Redesigning a nanobody against a Bacillus DUF1934 protein

The target is a DUF1934 domain-containing protein from Bacillus.

Target sequence: MMKNGVPVQIHVHNVIQQGDDQNVIEFWTTGYYSTKDGATYIQYEEEHDFGHVKSLLKWTENELYIMRSGAVKMRQRFIEQQQTISNYETQYGTFRLATLTKSLGISTNQTDNRGTLKVHYDLNIGEEKHVHTLTIEYKEEQS

Starting nanobody, numbered sequentially along the chain: EVQLVESGGGVVQPGGSLRLSCVASRIKRGRMPMAWYRQTPGNQRDWLATIAFFNFRFYADSVKGRFTVSRDNAKNTVYLQMNSLRPEDTALYYCRDERSKYWGQGTLVTVSS

Co-folded model of the target and the binder:
Amino acid sequence: MMKNGVPVQIHVHNVIQQGDDQNVIEFWTTGYYSTKDGATYIQYEEEHDFGHVKSLLKWTENELYIMRSGAVKMRQRFIEQQQTISNYETQYGTFRLATLTKSLGISTNQTDNRGTLKVHYDLNIGEEKHVHTLTIEYKEEQS
Amino acid sequence: EVQLVESGGGVVQPGGSLRLSCVASRIKRGRMPMAWYRQTPGNQRDWLATIAFFNFRFYADSVKGRFTVSRDNAKNTVYLQMNSLRPEDTALYYCRDERSKYWGQGTLVTVSS
């Protein structure tokens, strides 16, 4: 748990394309930010496919992990121009996720505890394909 | 609390198709996960399909390729398209709001000659 990290405000914006249909998921929440051993972490809570989850993002200069626990358990790994495979554990069983990262942009300012993550990726579960454009912004909460 | 009403059940010959509807009222479901189950006498309800928060669709192996779940948020409705029906698909079909765990009353599907 990152309850001892720096409190941050988090903005999540995800444009999801499936065929000709486009859906936008957007929300603001609060969470925690920390750094350890050259990696940066943010943690927050959100609604996901099958219910409420805790989301932990971990990144370095060239890779990002999104880890979720609660209503589902998963670990997506994003590496620019590479496909990664992960298990998606749900109440109905475990499904295989294929993530193809088309671009990964990380812009951070550690002096001000703020940053922007942008990841553009394909996500396949079975024969279902979505194209995601995910932007996550965080900044230290002001009192 | 959500209220769920299934419809579209009936009698169909093997190889036929039916589309079931599940209309939600009192609460708009939006992106909330909605699922279809079925039950034969003396057995537990079996999960069939779920349309999840991000609109991914998940299916039990027994119905993959034959059943498709979808939704129309403007109508607060979830659908189950059932193709290539078999006698073993005969059951009472339920939709379920997977967050509140509320069930509908069910709609009967009978596949017989």

Every structure and outcome here reflects a computed view of the interface, not a laboratory measurement.

Can R31M/R99L in the starting binder be regarded as beneficial for engaging the target?

Prediction: No, it is detrimental. In CDR1, R31 gives up a hydrogen bond to the backbone of target V24, and in CDR3, R99 gives up a salt bridge to target E47. Their nonpolar replacements can make neither bond, and binder F53 also loses its backbone bond to target D49. The starting design remains the incumbent, the best so far, on which each step builds.

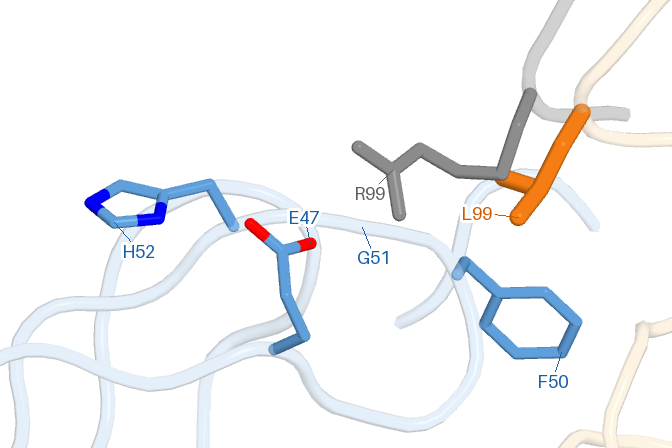
R99L near target E47 and F50, with the old side chain gray, the new one orange and target residues blue. Throughout, dashed lines are the polar contacts of just the one model drawn; only those that persist from model to model count as bonds in the text.

Does P33Y/R57I make this a better binder?

Prediction: No, a far worse one. In the incumbent, P33 of CDR1 rests against target loop residues D49 and F50, while R57 of CDR2 pairs with target E128. The variant cannot be placed reliably, so crowding by tyrosine and loss of the charge pair are only possible causes.

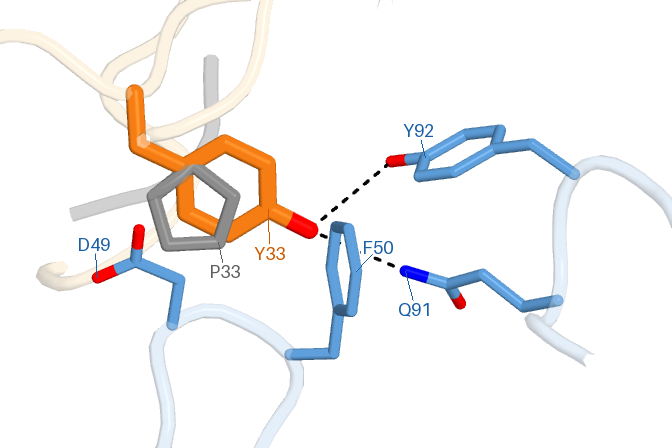
P33Y beside target D49, F50 and Y92.

Does F54N/R99T improve complementarity at the interface?

Prediction: No, binding is about unchanged. In CDR2, F54 lies against target I16, I25 and H48; asparagine keeps the I16 contact and hydrogen-bonds to target D49. Threonine drops the salt bridge to target E47. Neither the ring nor that bridge seems essential, but the incumbent stays.

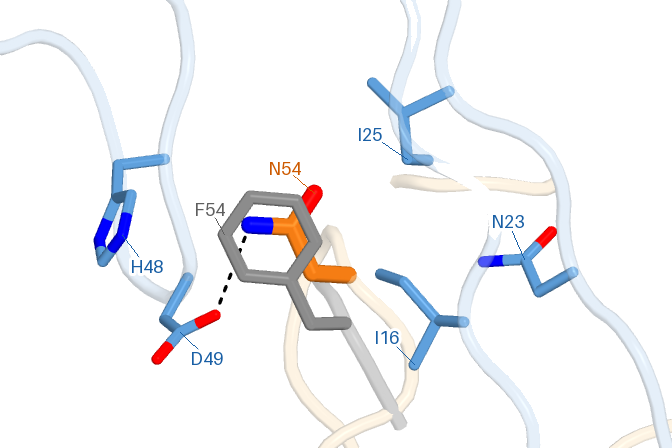
F54N among target I16, I25, H48 and D49.

How, does R31K/F54K change binding?

Prediction: It leaves binding much as it is. Binder K31 finds no lasting partner, and K54 touches target I16 while bringing its positive charge near target R68. The contacts look poorer and do not explain the even result. The pair is set aside.

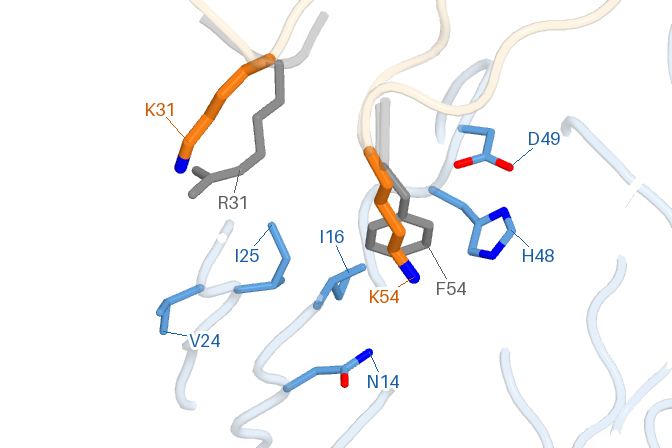
F54K and R31K with target I16, V24, I25 and D49.

Is the effect of R57Q/E98L on predicted affinity positive, negative, or null?

Prediction: Strongly negative. Glutamine lacks the charge that R57 offers target E128, and leucine cannot make the hydrogen bond from E98, in CDR3, to target Y92. No dependable bound structure emerges, and either loss could be responsible.

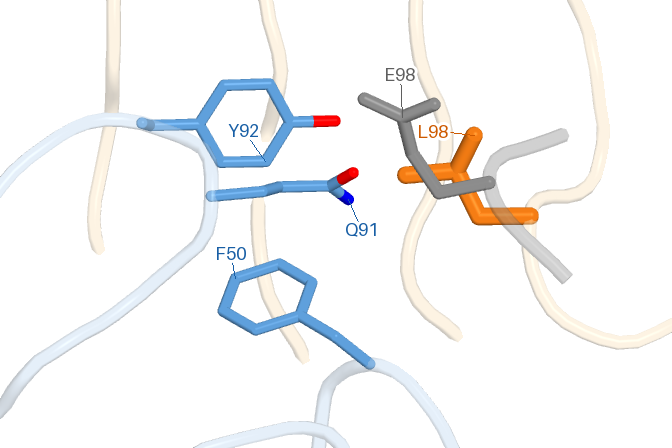
E98L near target F50, Q91 and Y92.

Can F56N/F58S be regarded as beneficial for engaging the target?

Prediction: No, it is highly detrimental. These CDR2 rings cover a largely hydrophobic surface: F56 meets target L123, I125, E128 and H130, and F58 meets target F50, Y88, F95 and I125. Small polar side chains probably cover it poorly, and the variant has no clear binding mode.

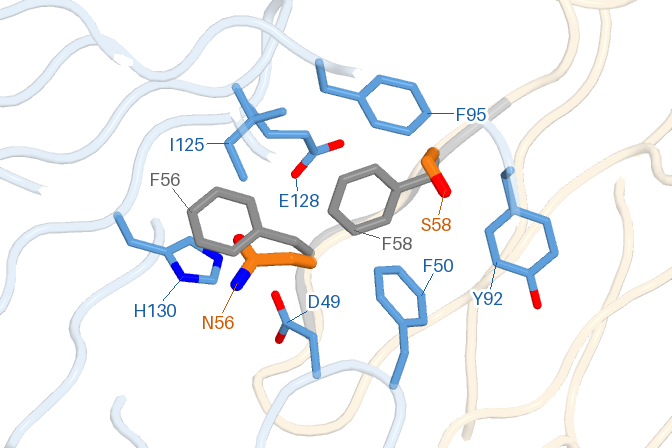
F56N and F58S, laid onto the earlier design's pose, with target F50, F95, I125 and H130.

Does F56L/F58M make this a better binder?

Prediction: No, it is hardly different. Binder L56 still reaches target I125, and M58 settles against target F50, Y92 and F95, although nearby contacts with target H48 and D49 thin out. The incumbent stays, but comparison with the previous step suggests that hydrophobic character matters more here than aromatic rings.

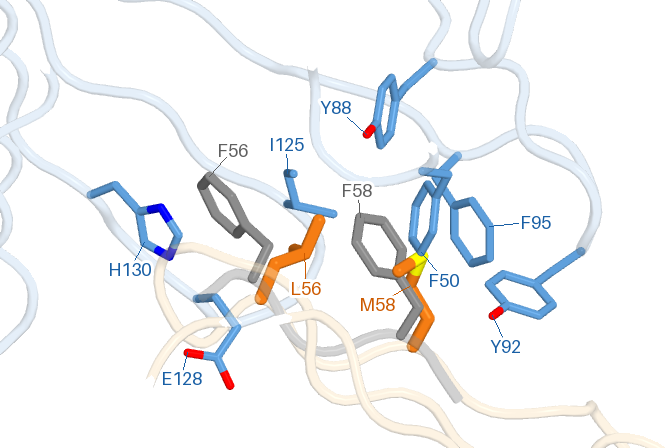
F58M and F56L against target F50, Y92, F95 and I125.

Does F53S/F54K improve complementarity at the interface?

Prediction: Yes, binding improves. In CDR2, F53 leaned on target H48 and D49; serine hydrogen-bonds to D49 through its side chain as well as its backbone. Binder K54 lies against target I16 and I25, and R99 gains a salt bridge to target D49. A hydroxyl suits that carboxylate and may explain the gain, though serine is never tested alone. Both changes enter the incumbent.

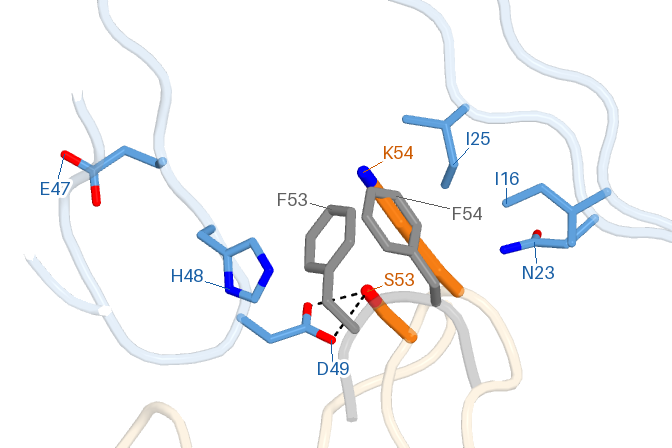
F54K and F53S with target I16, I25, H48 and D49.

How does A52E/F56L change binding to the target?

Prediction: It boosts binding. In CDR2, A52 only grazed target D49, whereas glutamate reaches target F50 and hydrogen-bonds to target Y88, despite the negative charge of D49 nearby. Binder L56 keeps the ring's contact with target H130 but not with L123 or H132. The new bond plausibly outweighs these costs, and both changes are carried forward.

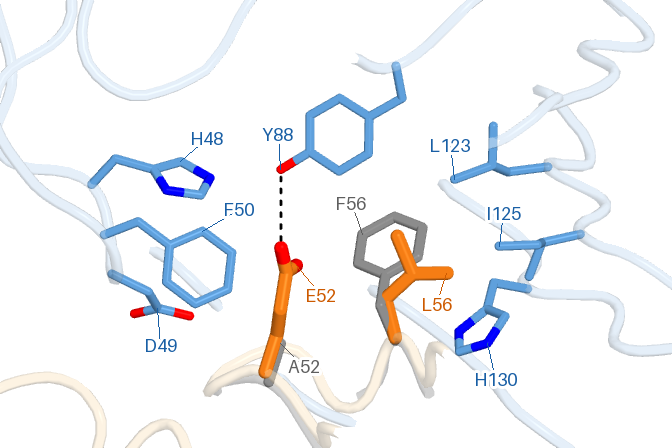
F56L and A52E with target D49, F50, Y88 and H130.

Is the effect of P33E/Y59F on predicted affinity positive, negative, or null?

Prediction: Strongly negative. Binder E33 puts another carboxylate beside target D49, and E52 loses its hold on target F50 and Y88. Position 59 in CDR2 scarcely meets the target with either ring, so accumulated negative charge is the likelier cause.

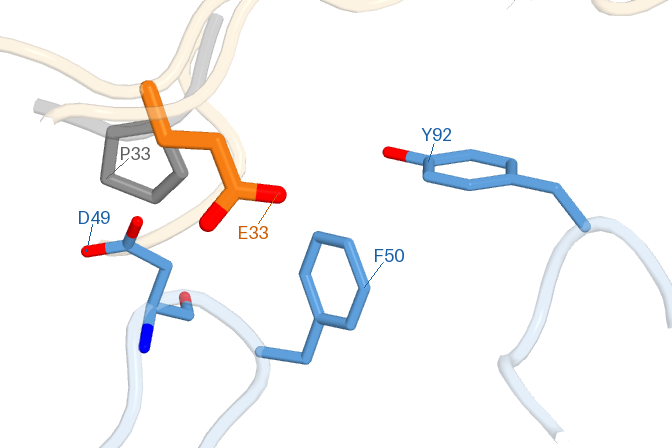
P33E beside target D49, F50 and Y92.

Can A35Y/S53D be regarded as beneficial for engaging the target?

Prediction: No, it is highly detrimental. Aspartate replaces the hydroxyl bonded to target D49 with a charge that should repel it. Tyrosine adds bulk in CDR1, where A35 just brushed target Y92. With no trustworthy placement of the variant, both explanations remain inferences.

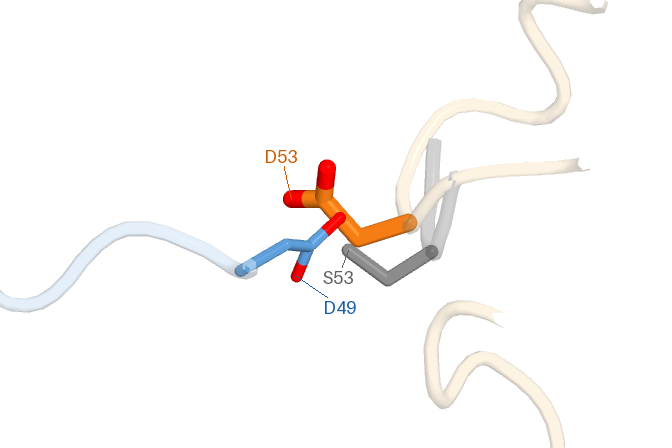
S53D, laid onto the earlier design's pose, beside target D49.

Does P33G/F58R make this a better binder?

Prediction: No, a far worse one. Glycine removes the proline ring resting on target D49 and may loosen CDR1. Arginine brings a charge to where F58 met target Y88, F95 and I125. Either could be harmful, and the modelled complex is too uncertain to separate them.

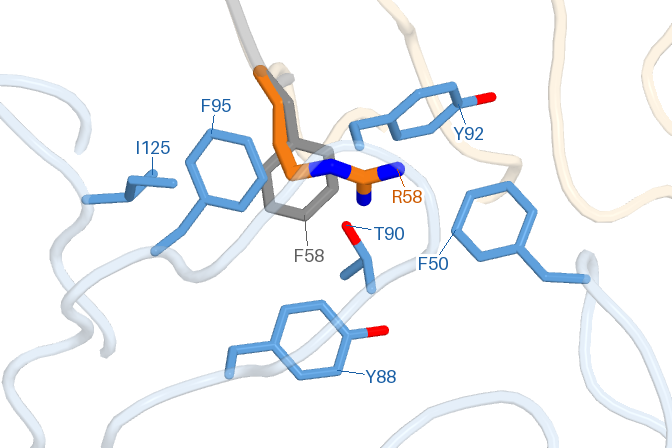
F58R, laid onto the earlier design's pose, among target Y88, F95 and I125.

Does R31A/S53L improve complementarity at the interface?

Prediction: No, binding worsens. Alanine loses the hydrogen bond and packing that R31 now makes with target N23. Binder L53 bonds through its backbone to target N23 and D49, but its side chain can only lean on D49. The loss of polar side-chain contacts probably accounts for the decline.

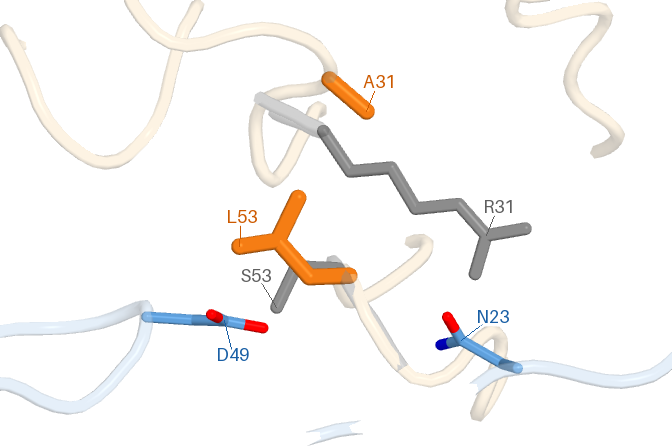
S53L and R31A near target N23 and D49.

How, briefly, does R57K/F58L change binding?

Prediction: It boosts binding. Lysine preserves the salt bridge to target E128, and leucine stays on target Y88 and F95 while exchanging I125 for Y92. Elsewhere, binder R31 gains a salt bridge to target D21, E52 packs against target Y88, and the S53 backbone bonds to target N23. The smaller side chains may let the loops seat better. Both join the incumbent.

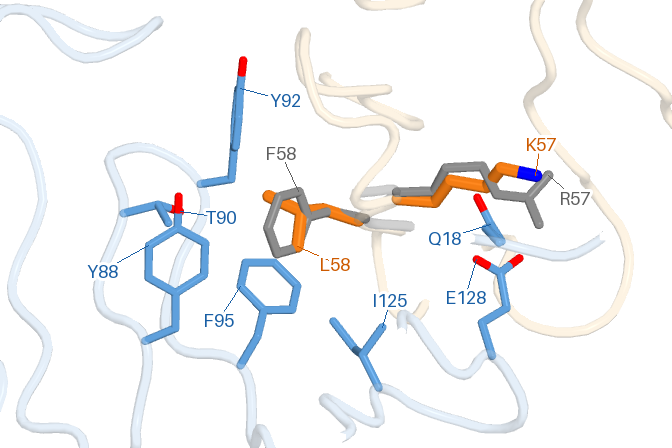
F58L and R57K with target Y88, Y92, F95 and E128.

Is the effect of K54Y/N55G on predicted affinity positive, negative, or null?

Prediction: Essentially null. Tyrosine covers target I16 and I25 as lysine did, removes the charge near target R68, and bonds through its backbone to target N23. Glycine, also in CDR2, gives up the hydrogen bond from N55 to target D21. Gains and losses may cancel, and the incumbent stands.

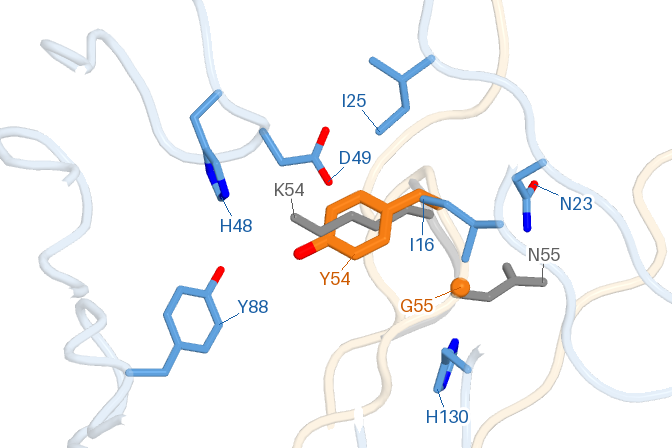
K54Y and N55G with target I16, N23, I25 and H130.

Can T50F/L56H be regarded as beneficial for engaging the target?

Prediction: No, it is detrimental. Phenylalanine at binder position 50, in CDR2, still touches target F50 and Y92 but lacks threonine's hydrogen bond to Y92. Binder H56 leaves target Y88 for H130 and a bond to H132. Packing by binder E52 and K54 also diminishes, suggesting that the rings disturb their neighbours.

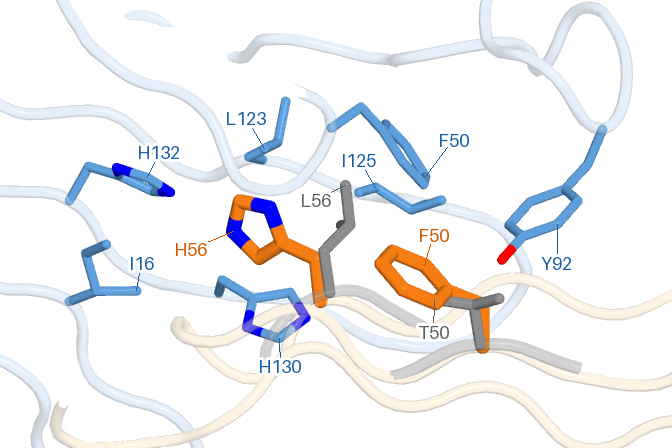
L56H and T50F with target F50, Y92, I125, H130 and H132.

Does Y59P/E98K make this a better binder?

Prediction: No, a far worse one. Lysine reverses the charge of E98, which sat against target F50 and hydrogen-bonded to target Y92. Binder Y59 hardly reached the target, but proline could distort the backbone beside L58. The variant has no credible bound arrangement in which to check either idea.

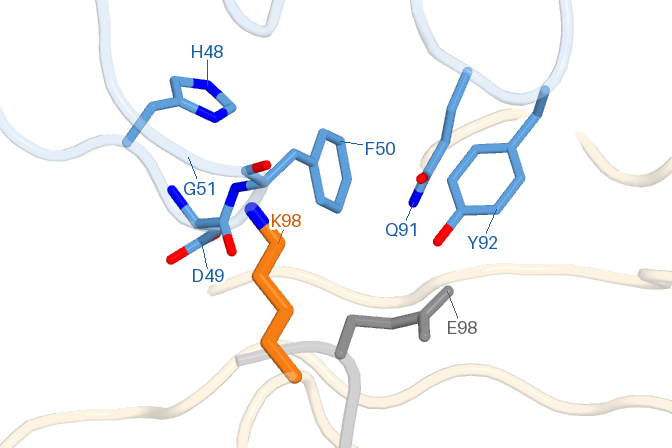
E98K, laid onto the earlier design's pose, near target F50 and Y92.

Does A35I/E52P improve complementarity at the interface?

Prediction: No, binding worsens greatly. Proline touches target D49 but abandons glutamate's contacts with target F50 and Y88, while isoleucine, like alanine, only skims target Y92. The binder shifts, breaking the links from R31 to target D21 and from T50 to target Y92. New contacts from binder N55 and L56 apparently cannot compensate.

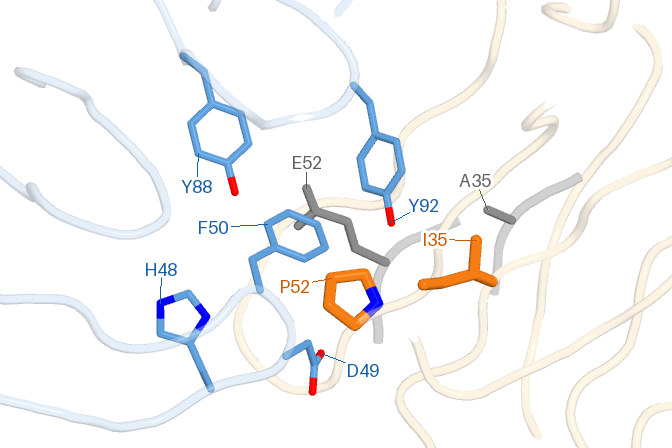
E52P and A35I with target D49, F50, Y88 and Y92.

The best design overall carries A52E/F53S/F54K/F56L/R57K/F58L, all in CDR2. It is predicted to bind far better than the start, with a confidently modelled interface.

Final sequence: EVQLVESGGGVVQPGGSLRLSCVASRIKRGRMPMAWYRQTPGNQRDWLATIESKNLKLYADSVKGRFTVSRDNAKNTVYLQMNSLRPEDTALYYCRDERSKYWGQGTLVTVSS

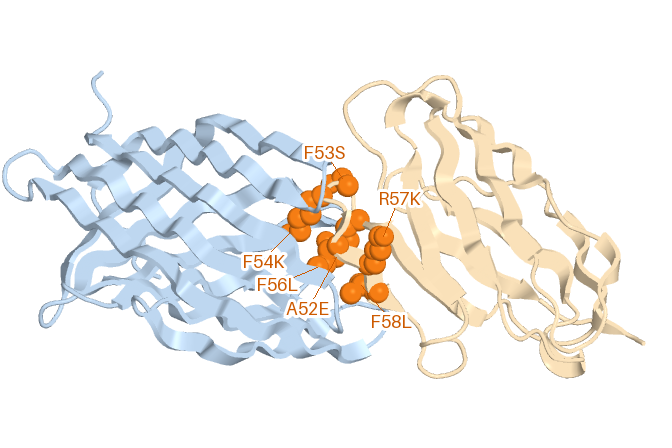
The whole final complex, with the target pale blue, the binder pale orange and side chains that differ from the start as orange spheres.

The predictions favor a binder whose CDR2 combines hydrophobic coverage with well-placed polar groups. Positions 56 and 58 suit nonpolar side chains facing target Y88, Y92, F95 and I125, and leucine is enough, with framework W47 also covering Y92 and F95. Hydrogen bonds surround this patch: binder T50 and E98 reach target Y92, E52 reaches target Y88, and S53 reaches target D49. A positive charge at binder 57 matches target E128, while R31 pairs with target D21 and P33 rests on target D49. Binder position 54 appears tolerant of aromatic, polar and basic residues.

The predictions disfavor small polar residues at binder 56 and 58, a charge at 58, and acids at 33 or 53 beside target D49, although E52 is accepted there. They also count against replacing P33 or E98, neutralizing 57, adding bulk at 35 or 50, and putting proline at 52 or 59. Because the changes all come in pairs, each preference for a single position is an inference.